# Shaping a minibinder against a putative Nocardia dehydrogenase

A methionine near the end of a helix lay at the heart of this site, offering a flexible, nonpolar side chain between an aspartate and a histidine. A proline and a short strand bearing acidic residues lay nearby. The target was a putative dehydrogenase from Nocardia, possibly a single domain of it, and the binder was a helical miniprotein of 93 residues.

Target sequence: MRAQPTALEWVDWDGCAVDSELAMVRRLGRRLGYVVVSPPEESRLGPVELVRVLDVDAVIVPSPGHLHALTVDLLMHLVDVESV

Starting binder: MTNKEIAEEFLDILSKVEPKSEEAEIEVKHLTRQLRFFAKNINAYISDELFAVIEARTREVADEVVEDDELAPQLYGLLPRFHREWVRHRAAQ

A model of the two together, with the target as the first chain:
């Protein structure tokens, strides 16, 4: 049994604001009580696959637009989904 | 009633459901996650596609999962208002 739940940080785009958005995601994760984990370097897995591989309890995104509606639906069978 | 308030009413009703199977329990939990996400994010951004998924899932749960003569009518009673308020929400954007 883990002492503290984990959350996958997920960003769907490249851009000059990515570091700022990830900082907000990490802050939200900490506020909610999660240990925030990143996708493995150079992973090509999508968020549903990563949730299974990493066995996280949640996914956190900078805004809802980072996830398509069907992806959100699939994730919510497995974990909570949070947005900044 | 706003969409947020209606979603919160759905959540209250769902909290009272006593699922009779593991499959029903999973479906109630899944819809609960969707409605929480909707209520938290409606003022930021929710797509038409995600609304449609949530609306359809709520109807499916009301039709096939909730077997309570008091709770199922409460869900059914809110569905037309949920749709109407979504139309109003989108028209205001």
């Amino acid at each position: 049994m883990r002492a503290q739940p984990t959350a996958l940080e997920w960003v769907d785009w490249d851009g000059c604001a990515v570091d700022s958005e990830l900082a907000m995601v990490r802050r939200l994760g900490r506020r909610l009580g999660y240990v925030v984990v990143s996708p493995p370097e150079e992973s090509r897995l999508g968020p549903v696959e990563l949730v299974r591989v990493l066995d996280v309890d949640a996914v956190i995104v900078p805004s809802p637009g980072h996830l398509h509606a069907l992806t959100v639906d699939l994730l919510m069978h497995l974990v909570d989904v949070e947005s900044v | 009633m706003t969409n947020k308030e209606i979603a919160e009413e759905f959540l209250d009703i769902l909290s009272k459901v006593e699922p009779k199977s593991e499959e029903a329990e999973i479906e109630v939990k899944h819809l609960t996650r969707q409605l929480r996400f909707f209520a938290k994010n409606i003022n930021a951004y929710i797509s038409d596609e995600l609304f449609a998924v949530i609306e359809a899932r709520t109807r499916e749960v009301a039709d096939e999962v909730v077997e309570d003569d008091e709770l199922a009518p409460q869900l059914y009673g809110l569905l037309p208002r949920f749709h109407r308020e979504w139309v109003r929400h989108r028209a205001a954007q």

All structures here were modeled, so every effect on binding was a prediction and not a measurement. Each round made one swap in the template, meaning the best design up to that point.

## 1. Threonine in place of Asn41

With threonine in place of the binder's Asn41, predicted binding was far weaker. The asparagine, on the binder's second helix, had rested against the target's Pro64, and the variant could not be placed reliably. Threonine branches close to the backbone, which may have suited the helix or this contact poorly.

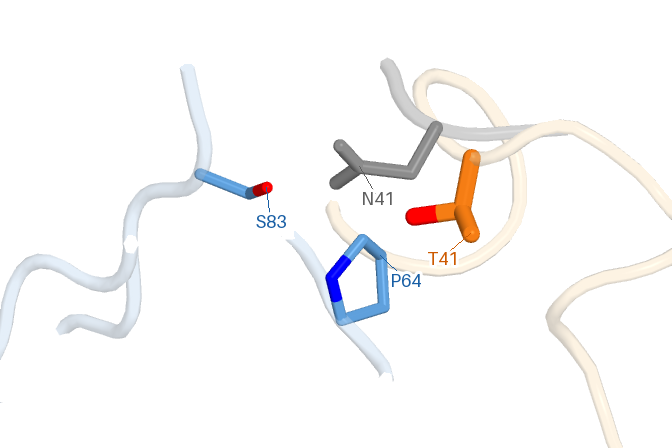
Threonine (orange) in place of Asn41 (gray), with the target's Pro64 and Ser83 in blue. In every panel, a dashed line is a polar contact in that particular model; the text follows the consensus of the predictions, so the two can differ.

## 2. Isoleucine in place of Phe37

Isoleucine in place of the binder's Phe37 ranked far worse. The aromatic ring had covered a nonpolar patch formed by the target's Pro64, Met76 and Val81, whereas the variant gave no convincing complex. Isoleucine is also hydrophobic, but probably lacked the reach and flat face to span that patch.

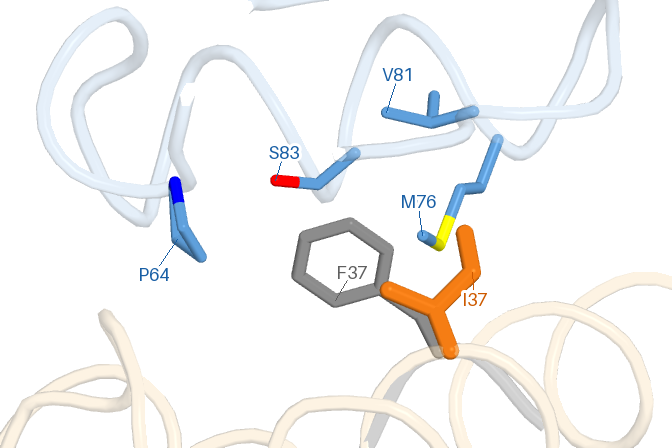
Isoleucine in place of Phe37, overlaid on the template's pose, with the target's Pro64, Met76, Val81 and Ser83.

## 3. Tyrosine in place of Asn41

A binder with tyrosine in place of Asn41 was predicted to bind far worse. No dependable pose emerged to show what became of the contact with the target's Pro64. Since a branched residue and a bulky one had both fared badly, the position seemed to prefer asparagine's compact shape.

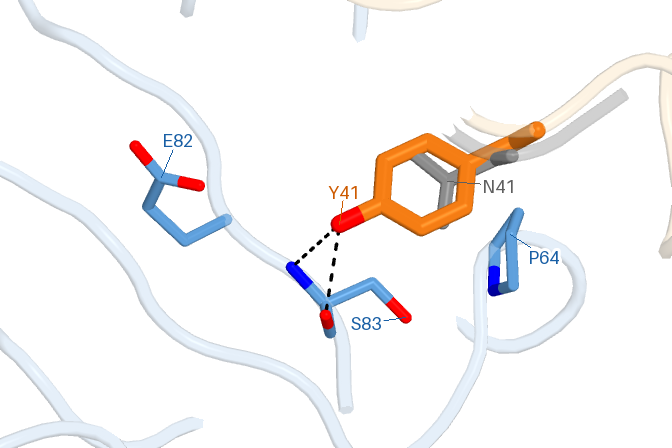
Tyrosine in place of Asn41, near the target's Pro64, Glu82 and Ser83.

## 4. Methionine in place of Arg57

The predicted effect of methionine in place of the binder's Arg57 was strongly negative. From the third helix, the arginine had formed a salt bridge with the target's Asp73. Methionine is long but uncharged, and losing that pairing may explain why the variant's placement became uncertain.

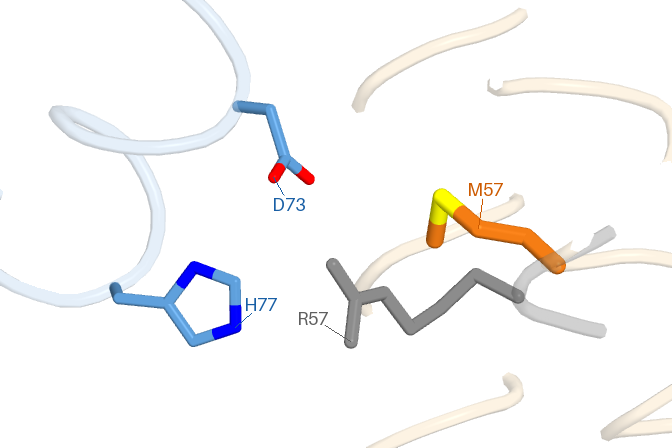
Methionine in place of Arg57, beside the target's Asp73 and His77.

## 5. Tyrosine in place of Arg33

Tyrosine in place of the binder's Arg33 ranked far worse. The arginine had lain along the target's Met76 and Val79, hydrogen-bonded to their backbone and paired with the target's Asp80. A rigid, neutral ring could hardly reproduce that arrangement, though without a trustworthy pose for the variant the cause remained open.

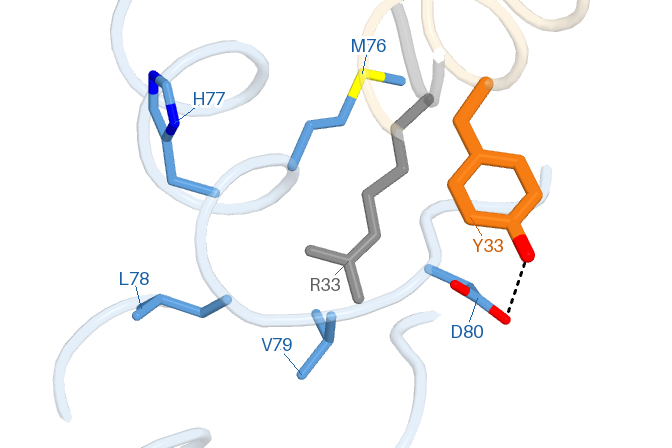
Tyrosine in place of Arg33, with the target's residues from Met76 to Asp80.

## 6. Alanine in place of His30

Alanine in place of the binder's His30 made predicted binding far stronger, and this variant became the template. The histidine had hydrogen-bonded to both the side chain and backbone of the target's Asp73 while leaning on its Met76 and His77. Alanine kept only the His77 contact, and the binder's Glu27 gained a hydrogen bond to that same residue.

The smaller side chain may have let the helix settle more comfortably, and alanine also favors helical structure. Hydrogen bonds in a model were evidently no proof that a residue suited its position.

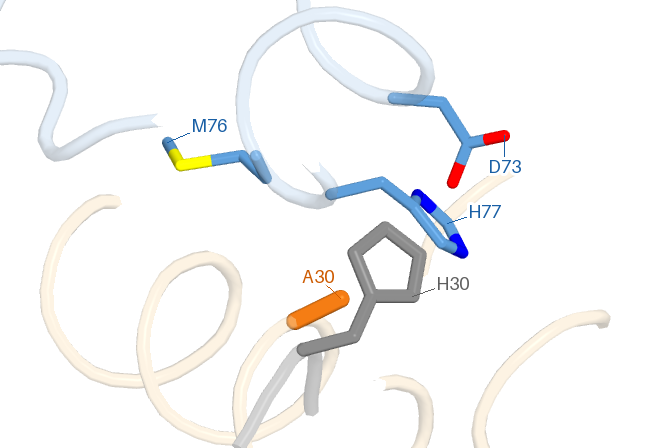
Alanine in place of His30, facing the target's Asp73, Met76 and His77.

## 7. Glycine in place of Arg33

With glycine in place of the binder's Arg33, predicted binding was about the same, and the template kept arginine. The contacts with the target's Met76, Val79 and Asp80 shrank to a faint brush against Met76. Meanwhile, the binder's Lys40 gained a hydrogen bond to the backbone of the target's Ser83, which perhaps offset part of the loss.

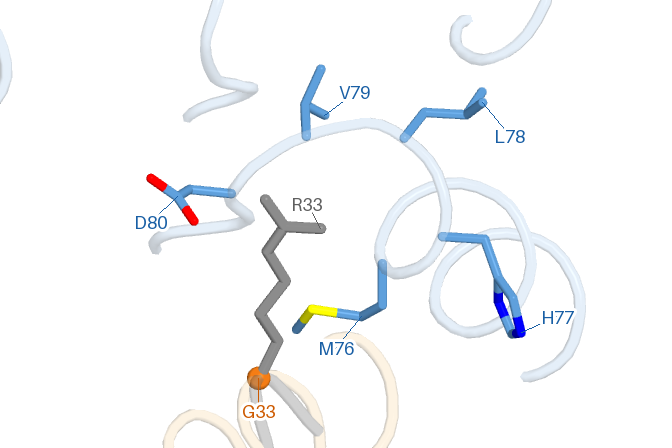
Glycine in place of Arg33, with the target's Met76 through Asp80.

## 8. Leucine in place of Arg33

Leucine in place of the binder's Arg33 had a large negative predicted effect. Leucine could supply neither arginine's hydrogen bonds nor its salt bridge to the target's Asp80, and no reliable pose was found. Glycine had lacked these too, so a likelier problem was nonpolar bulk beside the target's polar backbone groups.

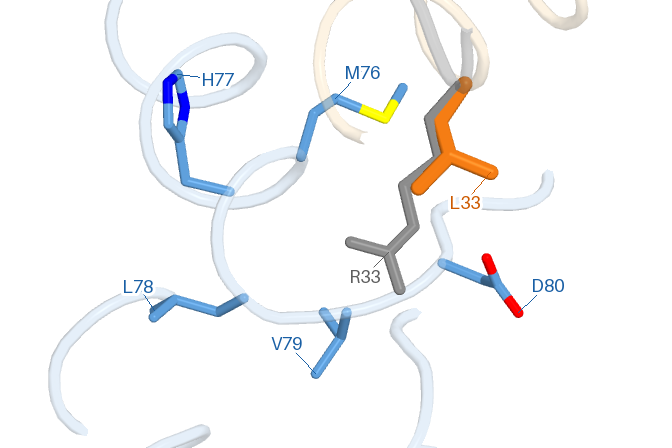
Leucine in place of Arg33, overlaid on the template's pose, with the target's Met76 through Asp80.

## 9. Serine in place of Arg33

Predicted binding was far weaker with serine in place of the binder's Arg33. Serine was presumably too short to reach arginine's partners, the target's Met76, Val79 and Asp80, and the complex was poorly defined. The contacts did not explain why glycine had been tolerated when this small residue was not.

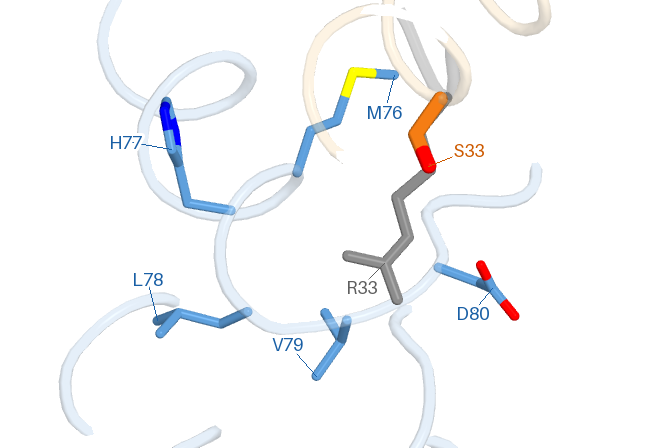
Serine in place of Arg33, shown with the target's stretch from Met76 to Asp80.

## 10. Methionine in place of Arg33

The variant carrying methionine in place of the binder's Arg33 ranked far worse. The binder adopted a different pose, with the new side chain against the target's Pro5, Gly33 and Tyr34 instead of its Met76, Val79 and Asp80. Given the ranking, these new contacts more likely signaled a disrupted interface than a useful alternative site.

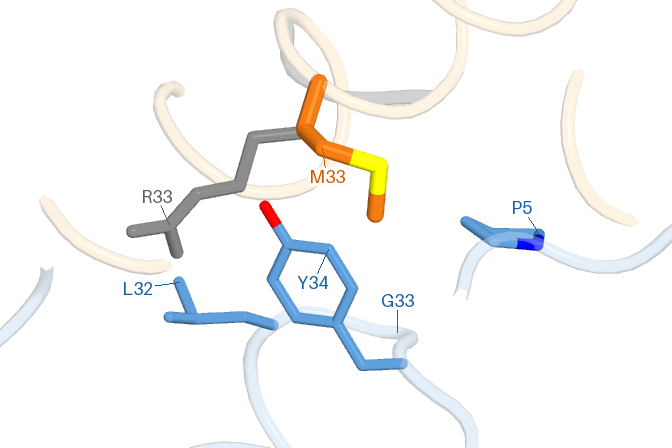
Methionine in place of Arg33, with the template overlaid on the variant's pose near the target's Pro5, Leu32, Gly33 and Tyr34.

## 11. Isoleucine in place of Lys40

Isoleucine in place of the binder's Lys40 left predicted binding essentially unchanged and was not carried forward. The lysine's salt bridge to the target's Glu82 disappeared, and isoleucine found no lasting partner. The binder's Arg36, a helical turn away, paired with that glutamate instead and probably compensated.

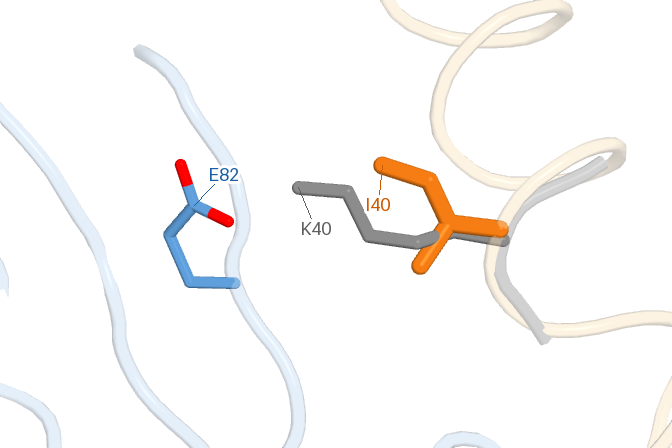
Isoleucine in place of Lys40, with the target's Glu82.

## 12. Threonine in place of Phe37

With threonine in place of Phe37, the binder was predicted to bind far worse. In this template the ring touched the target's Pro64, Met76, Val81 and Ser83, while the variant had no well-defined position. A short, partly polar side chain would probably have left much of that surface uncovered.

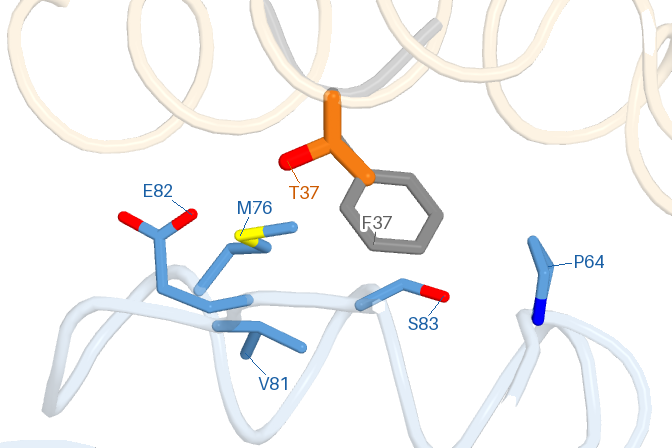
Threonine in place of Phe37, overlaid on the template's pose, with the target's Pro64, Met76 and Val81 through Ser83.

## 13. Arginine in place of Val53

Arginine in place of the binder's Val53 ranked far worse. Valine had simply sat against the target's Asp73. Arginine formed a salt bridge with it and reached the target's Ala69 and Leu70, while the binder's Glu49 also met that alanine.

These added contacts did not account for the result. One possibility was that a second positive charge crowded the binder's Arg57, which already paired with the same aspartate.

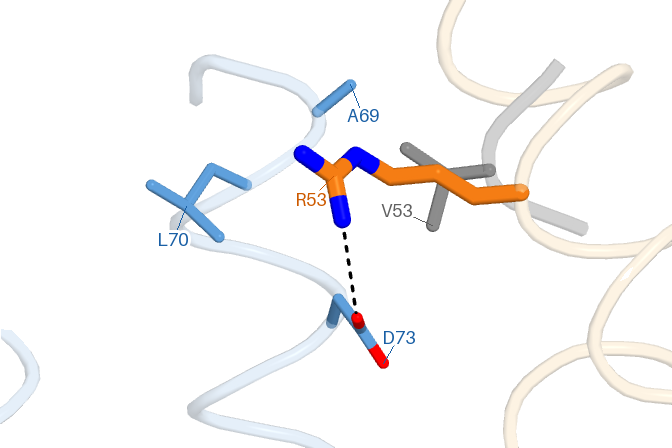
Arginine in place of Val53, beside the target's Ala69, Leu70 and Asp73.

## 14. Glycine in place of Tyr45

The predicted effect of glycine in place of the binder's Tyr45 was positive, and the swap joined Ala30 in the template. This loop tyrosine had only grazed the target's Pro64 and Gly65, and glycine merely brushed the proline. Direct contacts thus offered little explanation, although glycine's backbone freedom may have eased the loop's shape.

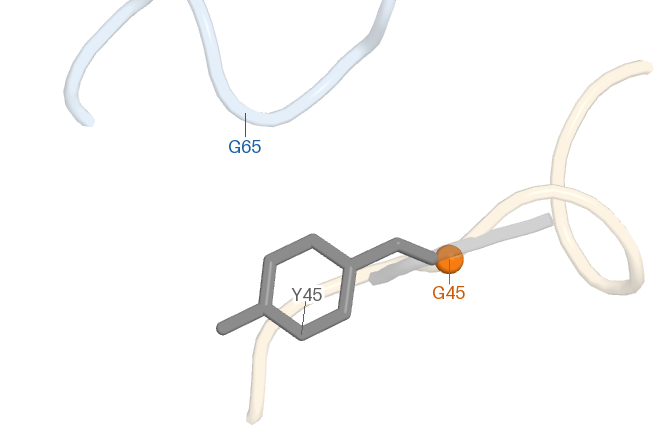
Glycine in place of Tyr45, near the target's Gly65.

## 15. Methionine in place of Lys40

Methionine in place of the binder's Lys40 ranked about level with the template, so lysine stayed. Like isoleucine, methionine made no consistent contact, and the binder's Arg36 took over the salt bridge to the target's Glu82. That glutamate apparently could accept a partner from either position.

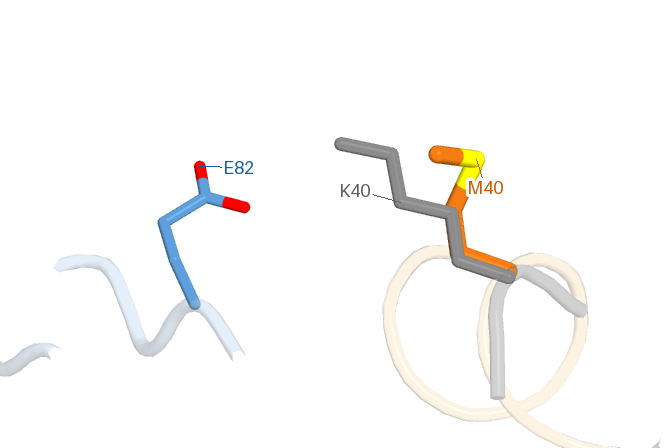
Methionine in place of Lys40, with the target's Glu82.

## 16. Asparagine in place of Ala44

Predicted binding was stronger with asparagine in place of the binder's Ala44, and the swap entered the template. Alanine had scarcely reached the target's Pro64, whereas asparagine hydrogen-bonded to the backbone of the target's Val84. The binder's Phe37 also gained contact with the target's Glu82. The amide plausibly tethered the loop to the end of the target chain.

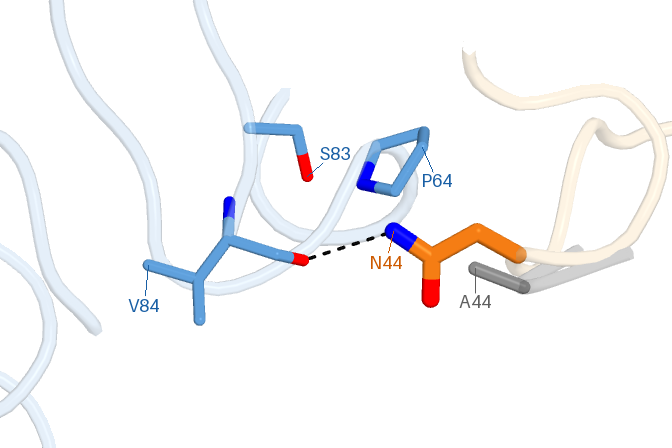
Asparagine in place of Ala44, with the target's Pro64, Ser83 and Val84.

## 17. Glycine in place of Ala30

Glycine in place of the binder's Ala30 ranked far worse. Alanine's packing against the target's His77 gave way to glancing contact with that residue and the neighboring Met76, and the binder's Phe37 lost touch with the target's Glu82. Alongside the histidine result, this suggested that a methyl group filled the space without crowding it. Glycine may also have loosened the helix.

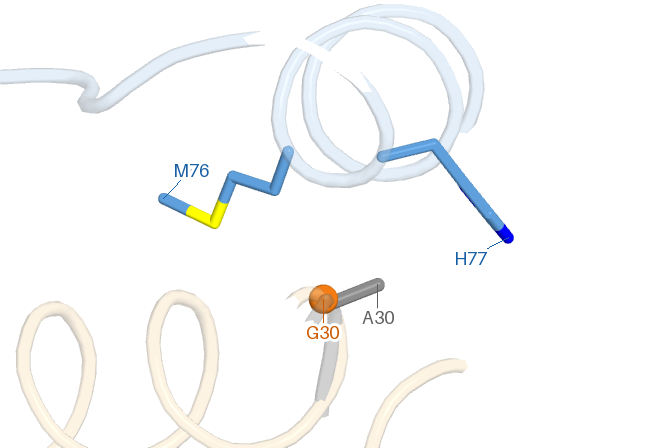
Glycine in place of Ala30, facing the target's Met76 and His77.

## 18. Methionine in place of Phe37

Methionine in place of the binder's Phe37 gave far weaker predicted binding. It still touched the target's Pro64, Met76 and Val81, but no longer its Glu82 or Ser83. The binder also lost the Lys40 salt bridge and the Asn44 hydrogen bond.

In exchange, the binder's Lys40 and Asn41 hydrogen-bonded to the target's Ser83, and the binder's Arg33 pressed against the target's Asp80. These gains did not suffice, suggesting that the broad, rigid ring helped align the surrounding interface.

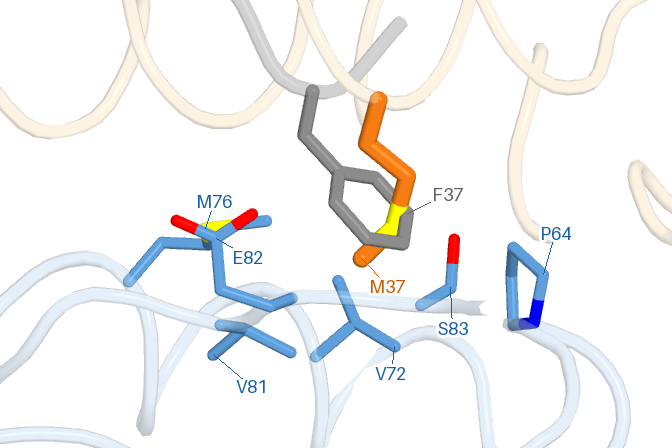
Methionine in place of Phe37, among the target's Pro64, Val72, Met76 and Val81 through Ser83.

## The best design and what the target favored

The best design came from round 16 and ranked far better than the start. It carried alanine in place of His30, asparagine in place of Ala44 and glycine in place of Tyr45, and its interface was predicted with confidence.

Final binder: MTNKEIAEEFLDILSKVEPKSEEAEIEVKALTRQLRFFAKNINNGISDELFAVIEARTREVADEVVEDDELAPQLYGLLPRFHREWVRHRAAQ

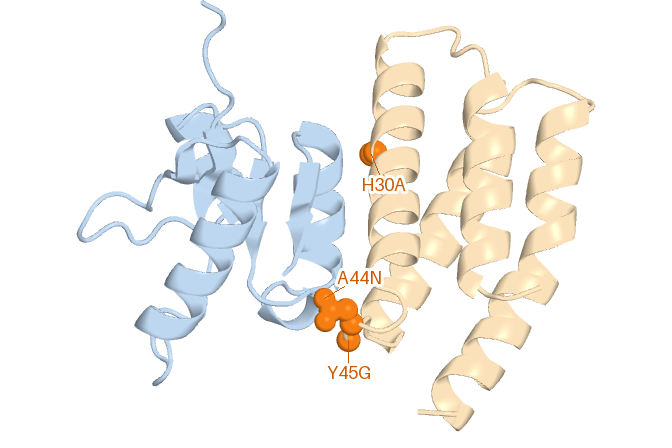
The final complex, with the target in pale blue, the binder in pale orange and the side chains that differ from the start as orange spheres.

At the center, the predictions favored phenylalanine at binder position 37, spread over the target's Pro64, Met76 and adjoining strand, and alanine at binder position 30 against the target's His77. They also favored the binder's Arg57 as the charged partner of the target's Asp73, with compact side chains at the binder's Val53 and Asn41. The binder's Arg33 engaged the target's backbone and Asp80, and of the replacements tried only glycine matched it. The binder's Glu27, Gln34, Ile46 and Leu50 made contacts too, but were never varied.

At the edge, the predictions favored a hydrogen-bonding asparagine at binder position 44 and glycine at 45, and they tolerated losing the binder's Lys40 with its Arg36 available to stand in. In the binder, they argued against nonaromatic residues at 37, histidine or glycine at 30, threonine or tyrosine at 41, arginine at 53, methionine at 57, and tyrosine, leucine, serine or methionine at 33.